Reworking a minibinder for the ATPase component of a nitrate/sulfonate/bicarbonate ABC transporter

The target is the ATPase component of an ABC-type nitrate/sulfonate/bicarbonate transport system from Bacillota.

Target sequence: MTALLSLTDIEKSYRFTSGEGMTALEGINLEINNQEFIAIVGPSGCGKTTLLKLVSGLIQPSKGSITVDGQPLQKSHRHLLGMVFQQPALLPWRKVVDNVLLPSEIRGQNLTQARASAYELLDMVGLKDFIHRKPQELSYGMQQRVSICRALISDPKILLMDEPFASLDAITRFELSHLLLDIWSVKQTTVLFVTHNIQEAVFLADRIIVMTPRPGRIAAIIDVPLPRPRKEEHLYEQDFSICAKTVHELLGSNAL

Starting minibinder, the first running best: MSKEDKKFQRMVKRIEKAEEEYKKELKKDEKKAKKDFKKAFKRLEKVLKKYLEGDIKDKIIKEMRKYEKEALKSDKDFYKQFRAFIQFLYTLL

Predicted structure:
């Protein structure tokens, strides 16, 4: 057994004030290996964000279990995680570098060492000349690069991303997709990438998890047939369009 | 699950509840957006003070208060700003 992350018979249900329940996820069985790039796609409200919260340990499953390296998921595993959301959520009074450092500062880590790491990360994402600038001096795409650096400052084993490129124009999304793959190859991290964008999922991922409408179930797991490293020319190949069409059809048939 | 894990889970549930309550208030009365925003941050602060301890609590609350102050200087979408702060919290917790 070599799975980094294992979800067994996962269900997540909520209760409303009325006493009625709503099941967000049910019957989830999934294994994720070290250094995989996994994309999760599904219709709005299918439980993609709930699944990320479960994997992150922010919430507990109603049924089933989650393991990391064969051990039950616990609060102590959160140091192994980096999180990136659709909103960069940078603190506007802090310099770029100080935003990246904040997790280390909050945790009382050695800031001299963390600062060196922050400079290296910011250089890697092409923001070397912006280290001392404030977030409002950056484009939205540049702000997302900073938030990725912040998620990476603790050197996580798993990077969790919740629609991180949804607010960006097509050119910027493509640039950040390439950047993310470069970071992924260098850092040897595992990525769990939630998106509604089928083309992002096919371009980025090793596997695509297709979710049903609520209650969210895994409709299919698709192996992406594209070689690594990913190149722009792959977007124009038949394997890309066939894979994207397969995902699209699975989403459409489950929506009906 | 450890006692610490259970305490953490209760905190996250309360954070989620605070966001949901704020979202409902916005639908009822957008005229008092600044007042409702302050209330939402006050509820969140109470949750964090109850469940966080030590230096991490003080540091997070300090940044939270600065965030609220900066957000109130603009007439931007206050719910979007509150949600962004919740997402920021999740990067730290």
């Amino acid at each position: 057994m070599t799975a980094l992350l294992s979800l067994t018979d996962i269900e997540k249900s909520y209760r409303f004030t009325s006493g009625e329940g709503m099941t967000a996820l049910e019957g989830i069985n999934l294994e994720i290996n070290n250094q995989e790039f996994i994309a999760i796609v599904g219709p709005s409200g299918c439980g993609k964000t709930t699944l990320l919260k479960l994997v992150s340990g922010l919430i507990q499953p109603s049924k089933g279990s989650i393991t990391v390296d064969g051990q039950p998921l616990q609060k102590s595993h959160r140091h192994l995680l980096g999180m990136v959301f659709q909103q960069p959520a940078l603190l506007p009074w802090r310099k770029v570098v100080d935003n990246v450092l904040l997790p280390s500062e909050i945790r009382g880590q050695n800031l001299t060492q963390a600062r060196a790491s922050a400079y290296e990360l910011l250089d890697m994402v092409g923001l070397k000349d912006f280290i001392h600038r404030k977030p409002q001096e950056l484009s939205y795409g540049m702000q997302q690069r900073v938030s990725i650096c912040r998620a990476l400052i603790s050197d996580p084993k798993i990077l969790l991303m919740d629609e991180p490129f949804a607010s960006l124009d097509a050119i910027t999304r493509f640039e950040l997709s390439h950047l993310l793959l470069d970071i992924w190859s260098v850092k040897q991290t595992t990525v769990l990438f939630v998106t509604h964008n089928i083309q992002e999922a096919v371009f980025l991922a090793d596997r695509i998890i297709v979710m049903t409408p609520r209650p969210g179930r895994i409709a299919a797991i698709i192996d992406v047939p594209l070689p690594r490293p990913r190149k722009e020319e792959h977007l124009y190949e038949q394997d890309f369009s066939i894979c994207a069409k397969t995902v699209h059809e699975l989403l459409g048939s489950n929506a009906l | 699950m450890s006692k610490e894990d259970k305490k953490f889970q209760r905190m996250v549930k309360r954070i989620e509840k605070a966001e949901e309550e704020y979202k409902k208030e916005l639908k009822k009365d957008e005229k008092k957006a600044k007042k409702d925003f302050k209330k939402a941050f006050k509820r969140l602060e109470k949750v964090l003070k109850k469940y966080l301890e030590g230096d991490i609590k003080d540091k997070i609350i300090k940044e939270m208060r600065k965030y609220e102050k900066e957000a109130l200087k603009s007439d931007k979408d206050f719910y979007k700003q509150f949600r962004a702060f919740i997402q920021f919290l999740y990067t730290l917790l």

The structures and the binding outcomes described here all come from computation; none has been measured.

1. What does K80S do on the binder's helix 4, where a long, charged side chain becomes a short, neutral one? Predicted affinity rises, and S80 enters the running best. The position itself hardly explains this, since both K80 and S80 only graze target Q87. The modelled differences lie further along the helix, where binder T91 now packs on target M83 and its backbone hydrogen-bonds to target R107. Losing lysine's bulk and charge may let this end of the helix settle better, though that is an inference.

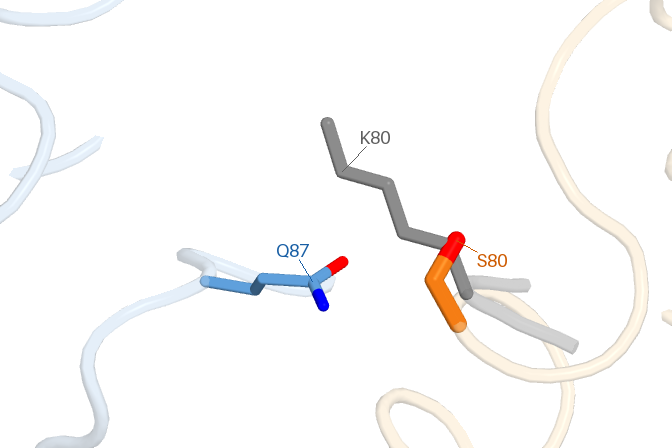
K80S near target Q87, with the old side chain in gray, the new one in orange and the target in blue. Here and below, any dashes link polar atoms that lie close in one sampled model; the discussion ignores those that don't recur across predictions.

2. Can D5E/F8L/E16A/K59E, three changes on helix 1 and one on helix 3, replace the side chains already there? Predicted affinity falls sharply, and the running best is kept. In it, binder D5 touches target Q74 and hydrogen-bonds to the backbone of K75, F8 packs on L58, K75 and R78, E16 forms a salt bridge with K53, and K59 packs on I106 and hydrogen-bonds to the backbone of E105. The model finds no reliable placement for the variant, so no new contacts can be read. One possible contributor is K59E, which puts a negative charge near the acidic target E105, but the four changes are not separated.

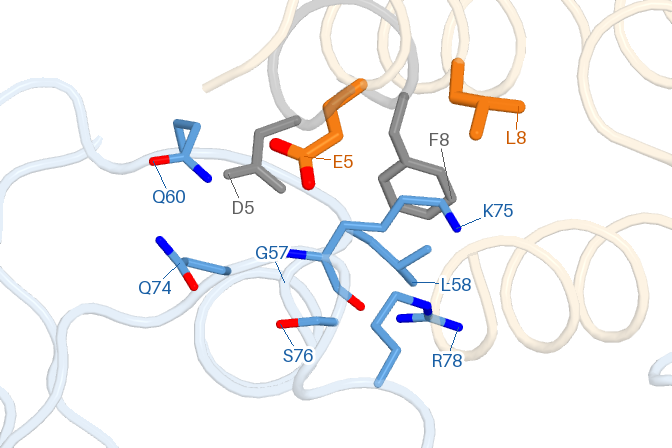
D5E and F8L laid onto the earlier design's pose, near target L58, Q74, K75 and R78.

3. How does the interface take D5P/E16N/E63D, which alters two acidic positions on helix 1 and shortens a third on helix 3? Predicted affinity falls a long way, so none of the three is carried forward. Before the change, D5 and E16 hold target K75 and K53 as described above, while binder E63 packs on target L91, hydrogen-bonds to W93 and pairs with the positive R94. Again the model gives no trustworthy pose. Proline has no side-chain group that could replace D5's hydrogen bond, which may be part of the loss, but the trial cannot assign blame.

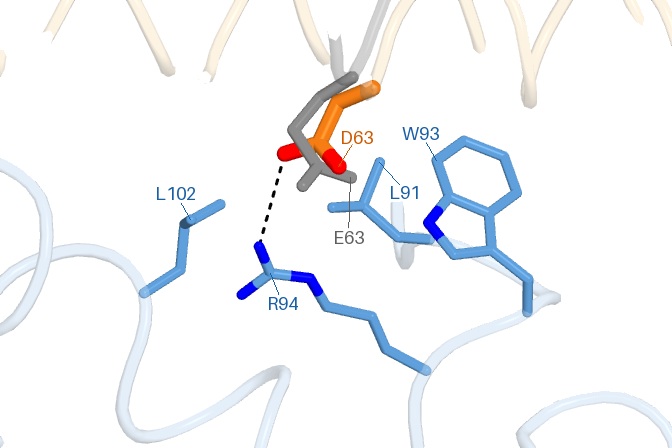
E63D near target L91, W93, R94 and L102.

4. Near the end of helix 4, does Q87E matter, given that it adds a negative charge with almost no change in size? Predicted affinity barely moves, and Q87 stays in the running best. Both side chains pack on target F85, and the backbone of binder S80 gains a hydrogen bond to target Q87. The similar size of the two side chains probably explains why the packing survives.

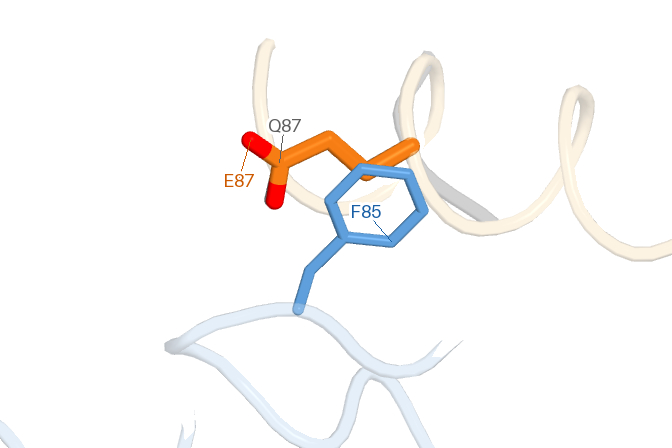
Q87E beside target F85.

5. What follows from F8M/Q9A/I56Q/A84F, spread over helices 1, 3 and 4? Predicted affinity drops heavily, and the running best is unchanged. Binder M8 keeps only R78 of the three target residues that F8 covered. Q9 had hydrogen-bonded to the backbone of target G57 and Q60 and packed on I59 and Q60; A9 merely brushes L58 and Q60. Q56 has a weaker hold on target I106 than I56 had, while F84 still packs on Q87. New contacts from binder E4 to target K75 and from D5 to R78 do not make up for this in the prediction. Alanine cannot form Q9's side-chain hydrogen bonds, a likely but unisolated cost.

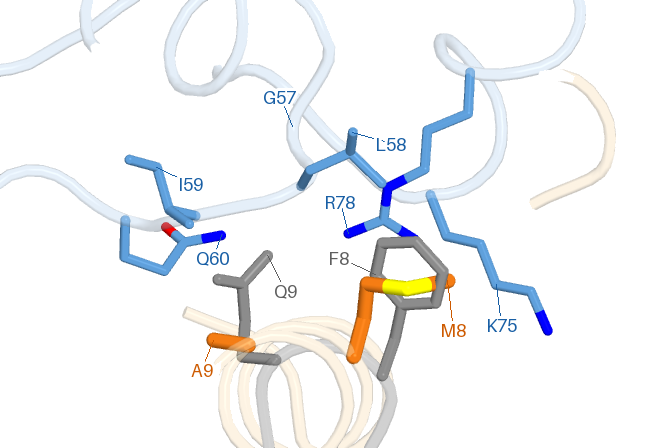
F8M and Q9A near target L58, I59, Q60, K75 and R78.

6. Suppose two acidic side chains go and an aromatic one is trimmed, as in E16A/E63P/F88L: how much is lost? Predicted affinity stays about level, so the running best keeps E16, E63 and F88. Binder A16 makes no steady contact, which ends the salt bridge with target K53. P63 packs on W93 but gives up L91 and the pairing with R94. L88, on helix 4, still packs on target L91, L102 and R150 as F88 did, presumably because leucine is also hydrophobic. The contacts do not explain why losing two salt bridges costs so little.

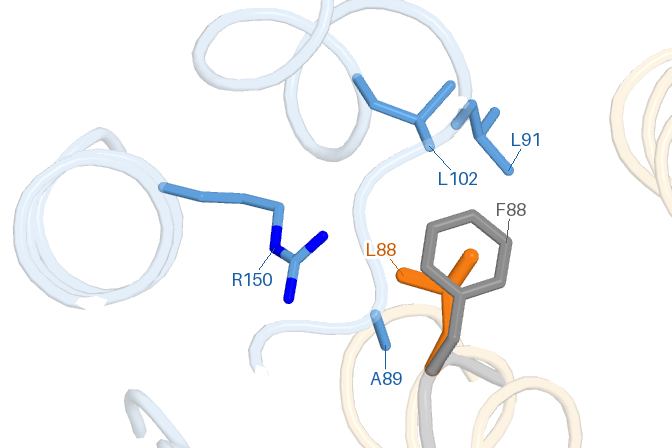
F88L near target L91, L102 and R150.

7. Would more hydrophobic bulk help, with D5Y/K66W/E70F/S80L placed on helices 1, 3 and 4? Predicted affinity falls steeply, and the running best stands. There, D5 holds the backbone of target K75, K66 and E70 both pack on W93, and S80 lies close to Q87. The model no longer settles on a dependable pose. Replacing four polar or charged side chains with bulkier ones may upset the fit, but which of them matters is unknown.

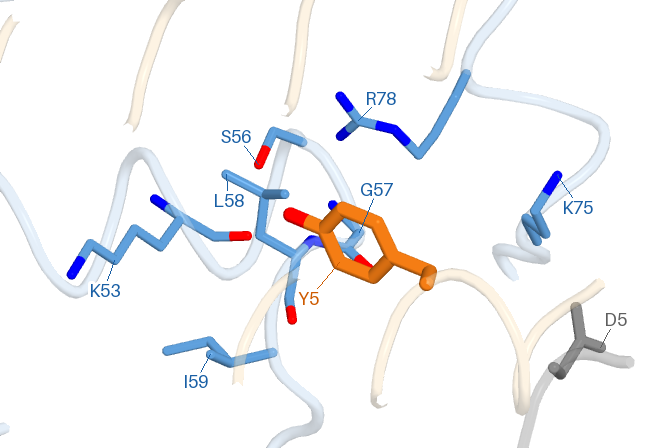
D5Y laid onto the earlier design's pose, near target K53, L58, K75 and R78.

8. On helix 3, can the hydrophobic I56 become a charged lysine, I56K? Predicted affinity hardly changes, and I56 remains in the running best. K56 still packs on target I106, perhaps through the carbon chain that leads to its charge. Elsewhere, binder Y90 loses its packing on target F85, with no clear effect on the prediction.

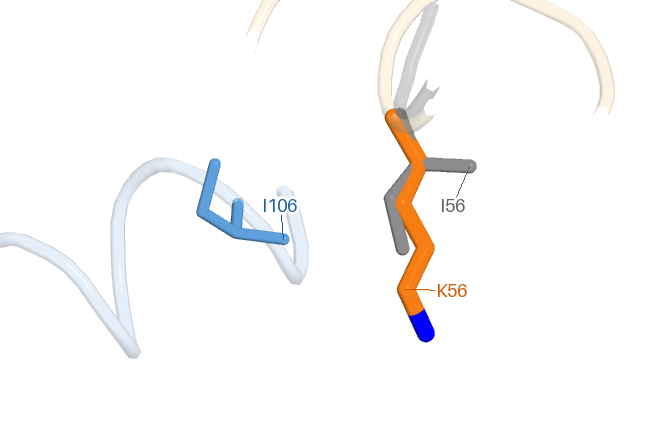
I56K beside target I106.

9. Can an aromatic side chain at position 5 stand in for the one at position 8, in D5F/F8A/E16D/I56Y? Predicted affinity falls, and the running best carries on. Binder F5 does gain packing on target G57, L73, Q74 and K75, but it gives up D5's hydrogen bond, and A8 makes no steady contact at all. D16 keeps the salt bridge with K53, and Y56 still packs on I106. Q9 also loses its hydrogen bond to the backbone of target Q60, and L92 its packing on L102. Alanine is probably too small to fill F8's place, though the trial does not test that alone.

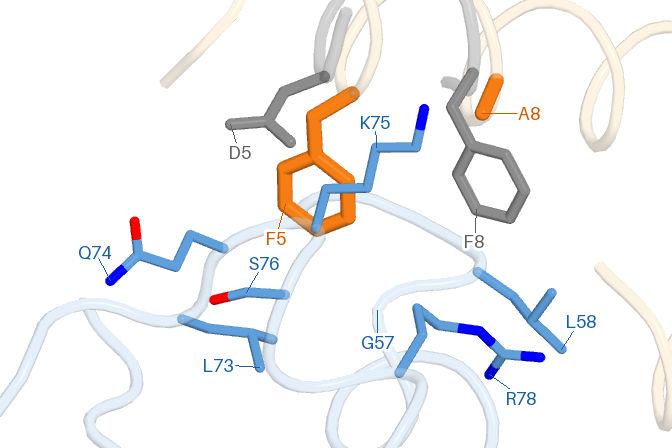
D5F and F8A near target L58, L73, Q74, K75 and R78.

10. What does Q9H/Y67W/F88L bring, with one change on each of helices 1, 3 and 4? Predicted affinity rises, and all three changes join the running best. Binder H9 still hydrogen-bonds to the backbone of target G57 and packs on I59 and Q60, and it now hydrogen-bonds to Q60's side chain. W67 packs on target A89, L91 and W93, where Y67 reached only W93. L88 keeps L91 and R150 but loses L102. Tryptophan's larger aromatic surface suits this hydrophobic patch and may contribute, but the gain belongs to the group.

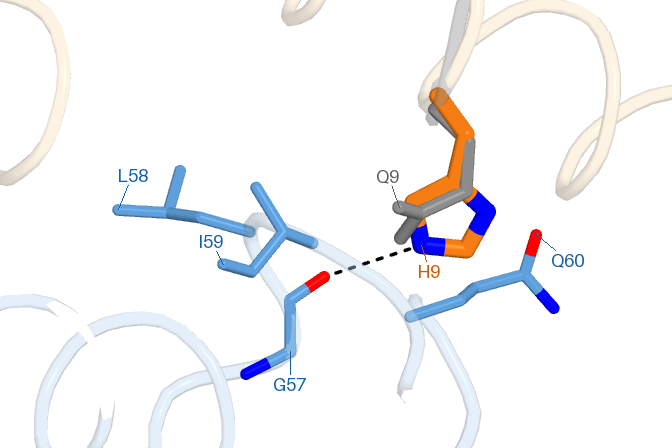
Q9H near target G57, L58, I59 and Q60.

11. With W67 now beside it, can E63 give up its negative charge, E63H? Predicted affinity is almost unchanged, and E63 stays. Binder H63 keeps its packing on target L91 but loses the hydrogen bond to W93 and the salt bridge with R94, while L88 drops its contact with L91. As a guess, histidine's ring offsets some of the lost charge pairing.

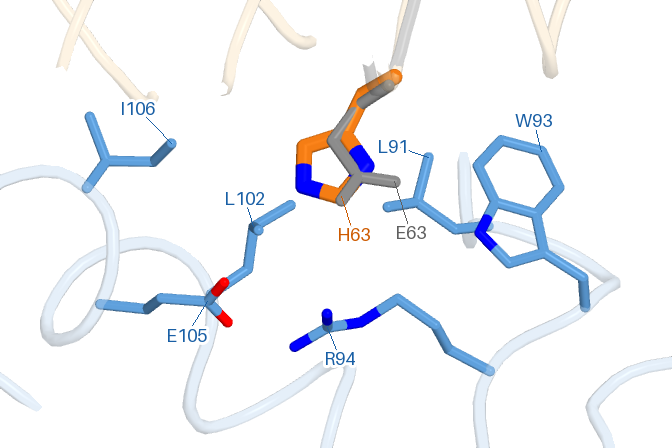
E63H near target L91, W93 and R94.

12. Does that same change behave differently in company, as K32N/E63H/Q87E/T91S? Predicted affinity rises, and all four changes are carried forward. H63 now packs on both target L91 and W93, a reasonable fit for an aromatic ring, and W67 adds P92. E87 still packs on F85. S91 gives up T91's packing on M83 and F85 but keeps the backbone hydrogen bond to R107. N32, in a loop, touches nothing on the target, as K32 did before it. E63H and Q87E each made little difference alone, so the source of the gain remains open.

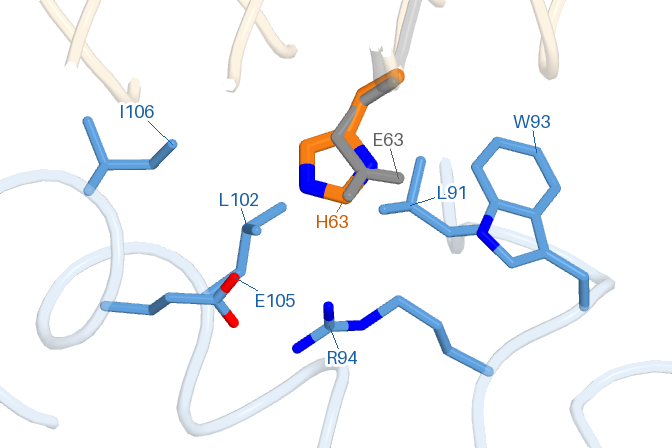
E63H, in the four-change variant, near target L91, W93 and R94.

13. Is the length of the acid at position 87 important, as E87D would test? Predicted affinity holds steady, and E87 is retained. The shorter D87 still packs on target F85. The two side chains share the same charge, which may be why the swap matters so little.

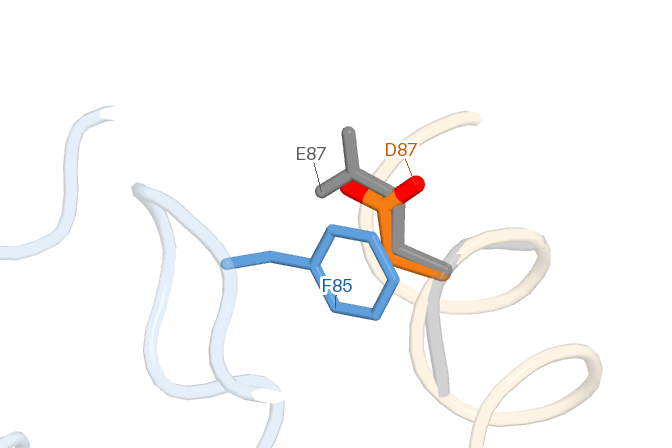
E87D beside target F85.

14. Can a larger aromatic side chain make up for removing a neighbor, in K38R/H63Y/K66G? Predicted affinity ends up about where it was, and the running best does not change. Binder Y63 packs on target L91, L102 and I106 and hydrogen-bonds to E105. Against that, G66 scarcely meets W93, W67 loses W93 too, and S91 loses its backbone bond to R107. R38, on helix 2, is away from the target, as K38 was. Tyrosine's gains may balance the other losses.

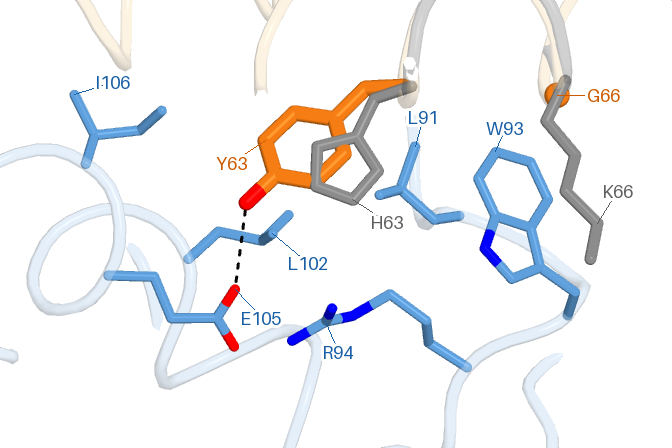
H63Y and K66G near target L91, W93, L102, E105 and I106.

15. What if helix 4 ends with a long positive side chain, in V12L/E87D/S91K? Predicted affinity falls, and the running best keeps V12, E87 and S91. Binder K91 packs on target M83 and F85 and hydrogen-bonds to S147, but it sits close to R150, which is also positive. L12 still packs on L58 and D87 on F85. On helix 1, F8 loses L58, and H9 loses I59 and its bond to G57. Repulsion between K91 and R150 is a plausible cost, although V12L could also contribute.

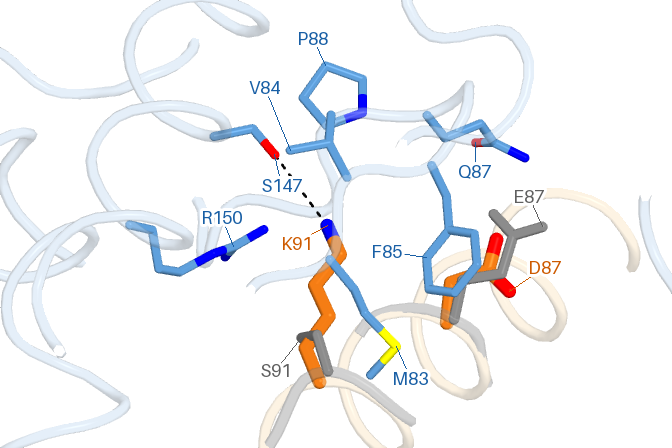
S91K and E87D near target M83, F85, S147 and R150.

The overall best is therefore the design from trial 12, with K80S, Q9H, Y67W, F88L, K32N, E63H, Q87E and T91S. Its predicted affinity is far above that of the starting design.

Final design: MSKEDKKFHRMVKRIEKAEEEYKKELKKDEKNAKKDFKKAFKRLEKVLKKYLEGDIKDKIIKHMRKWEKEALKSDKDFYSQFRAFIELLYSLL

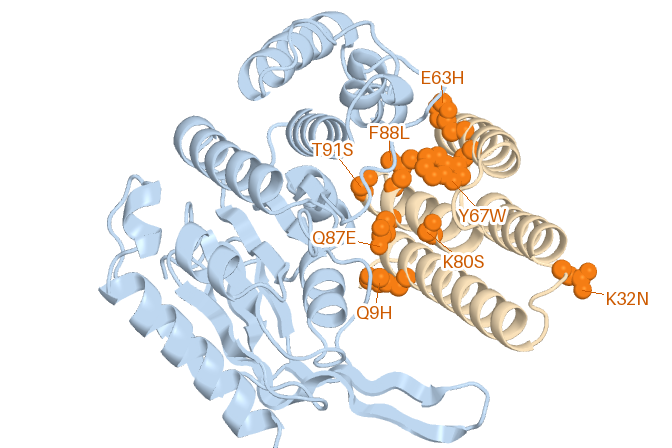
The whole final complex, with the target in pale blue, the binder in pale orange and the changed side chains as orange spheres.

What does this target want from a binder? On helix 1, the predictions favor an acid at position 5 that reaches the backbone of K75, an aromatic side chain at 8 over L58, K75 and R78, and a polar side chain at 9 that can hydrogen-bond around G57 and Q60. Changes at 5 and 8 appear only in groups that lose predicted affinity, so caution is wise there, but no single change is proven harmful. E16 pairs sensibly with K53, yet its loss was tolerated in one group.

On helix 3, the patch formed by L91, P92 and W93 suits broad aromatic packing, with W67 at its center. Position 63 is forgiving, and 56 accepts either isoleucine or lysine against I106. K59 is best kept, though it was tested only within a group.

On helix 4, a hydrophobic side chain at 88 and an acid or glutamine at 87 both fit, and a small serine is favored at 80. The predictions advise against removing several anchors at once, scattering bulky hydrophobic side chains over polar positions, or placing a positive charge near R150.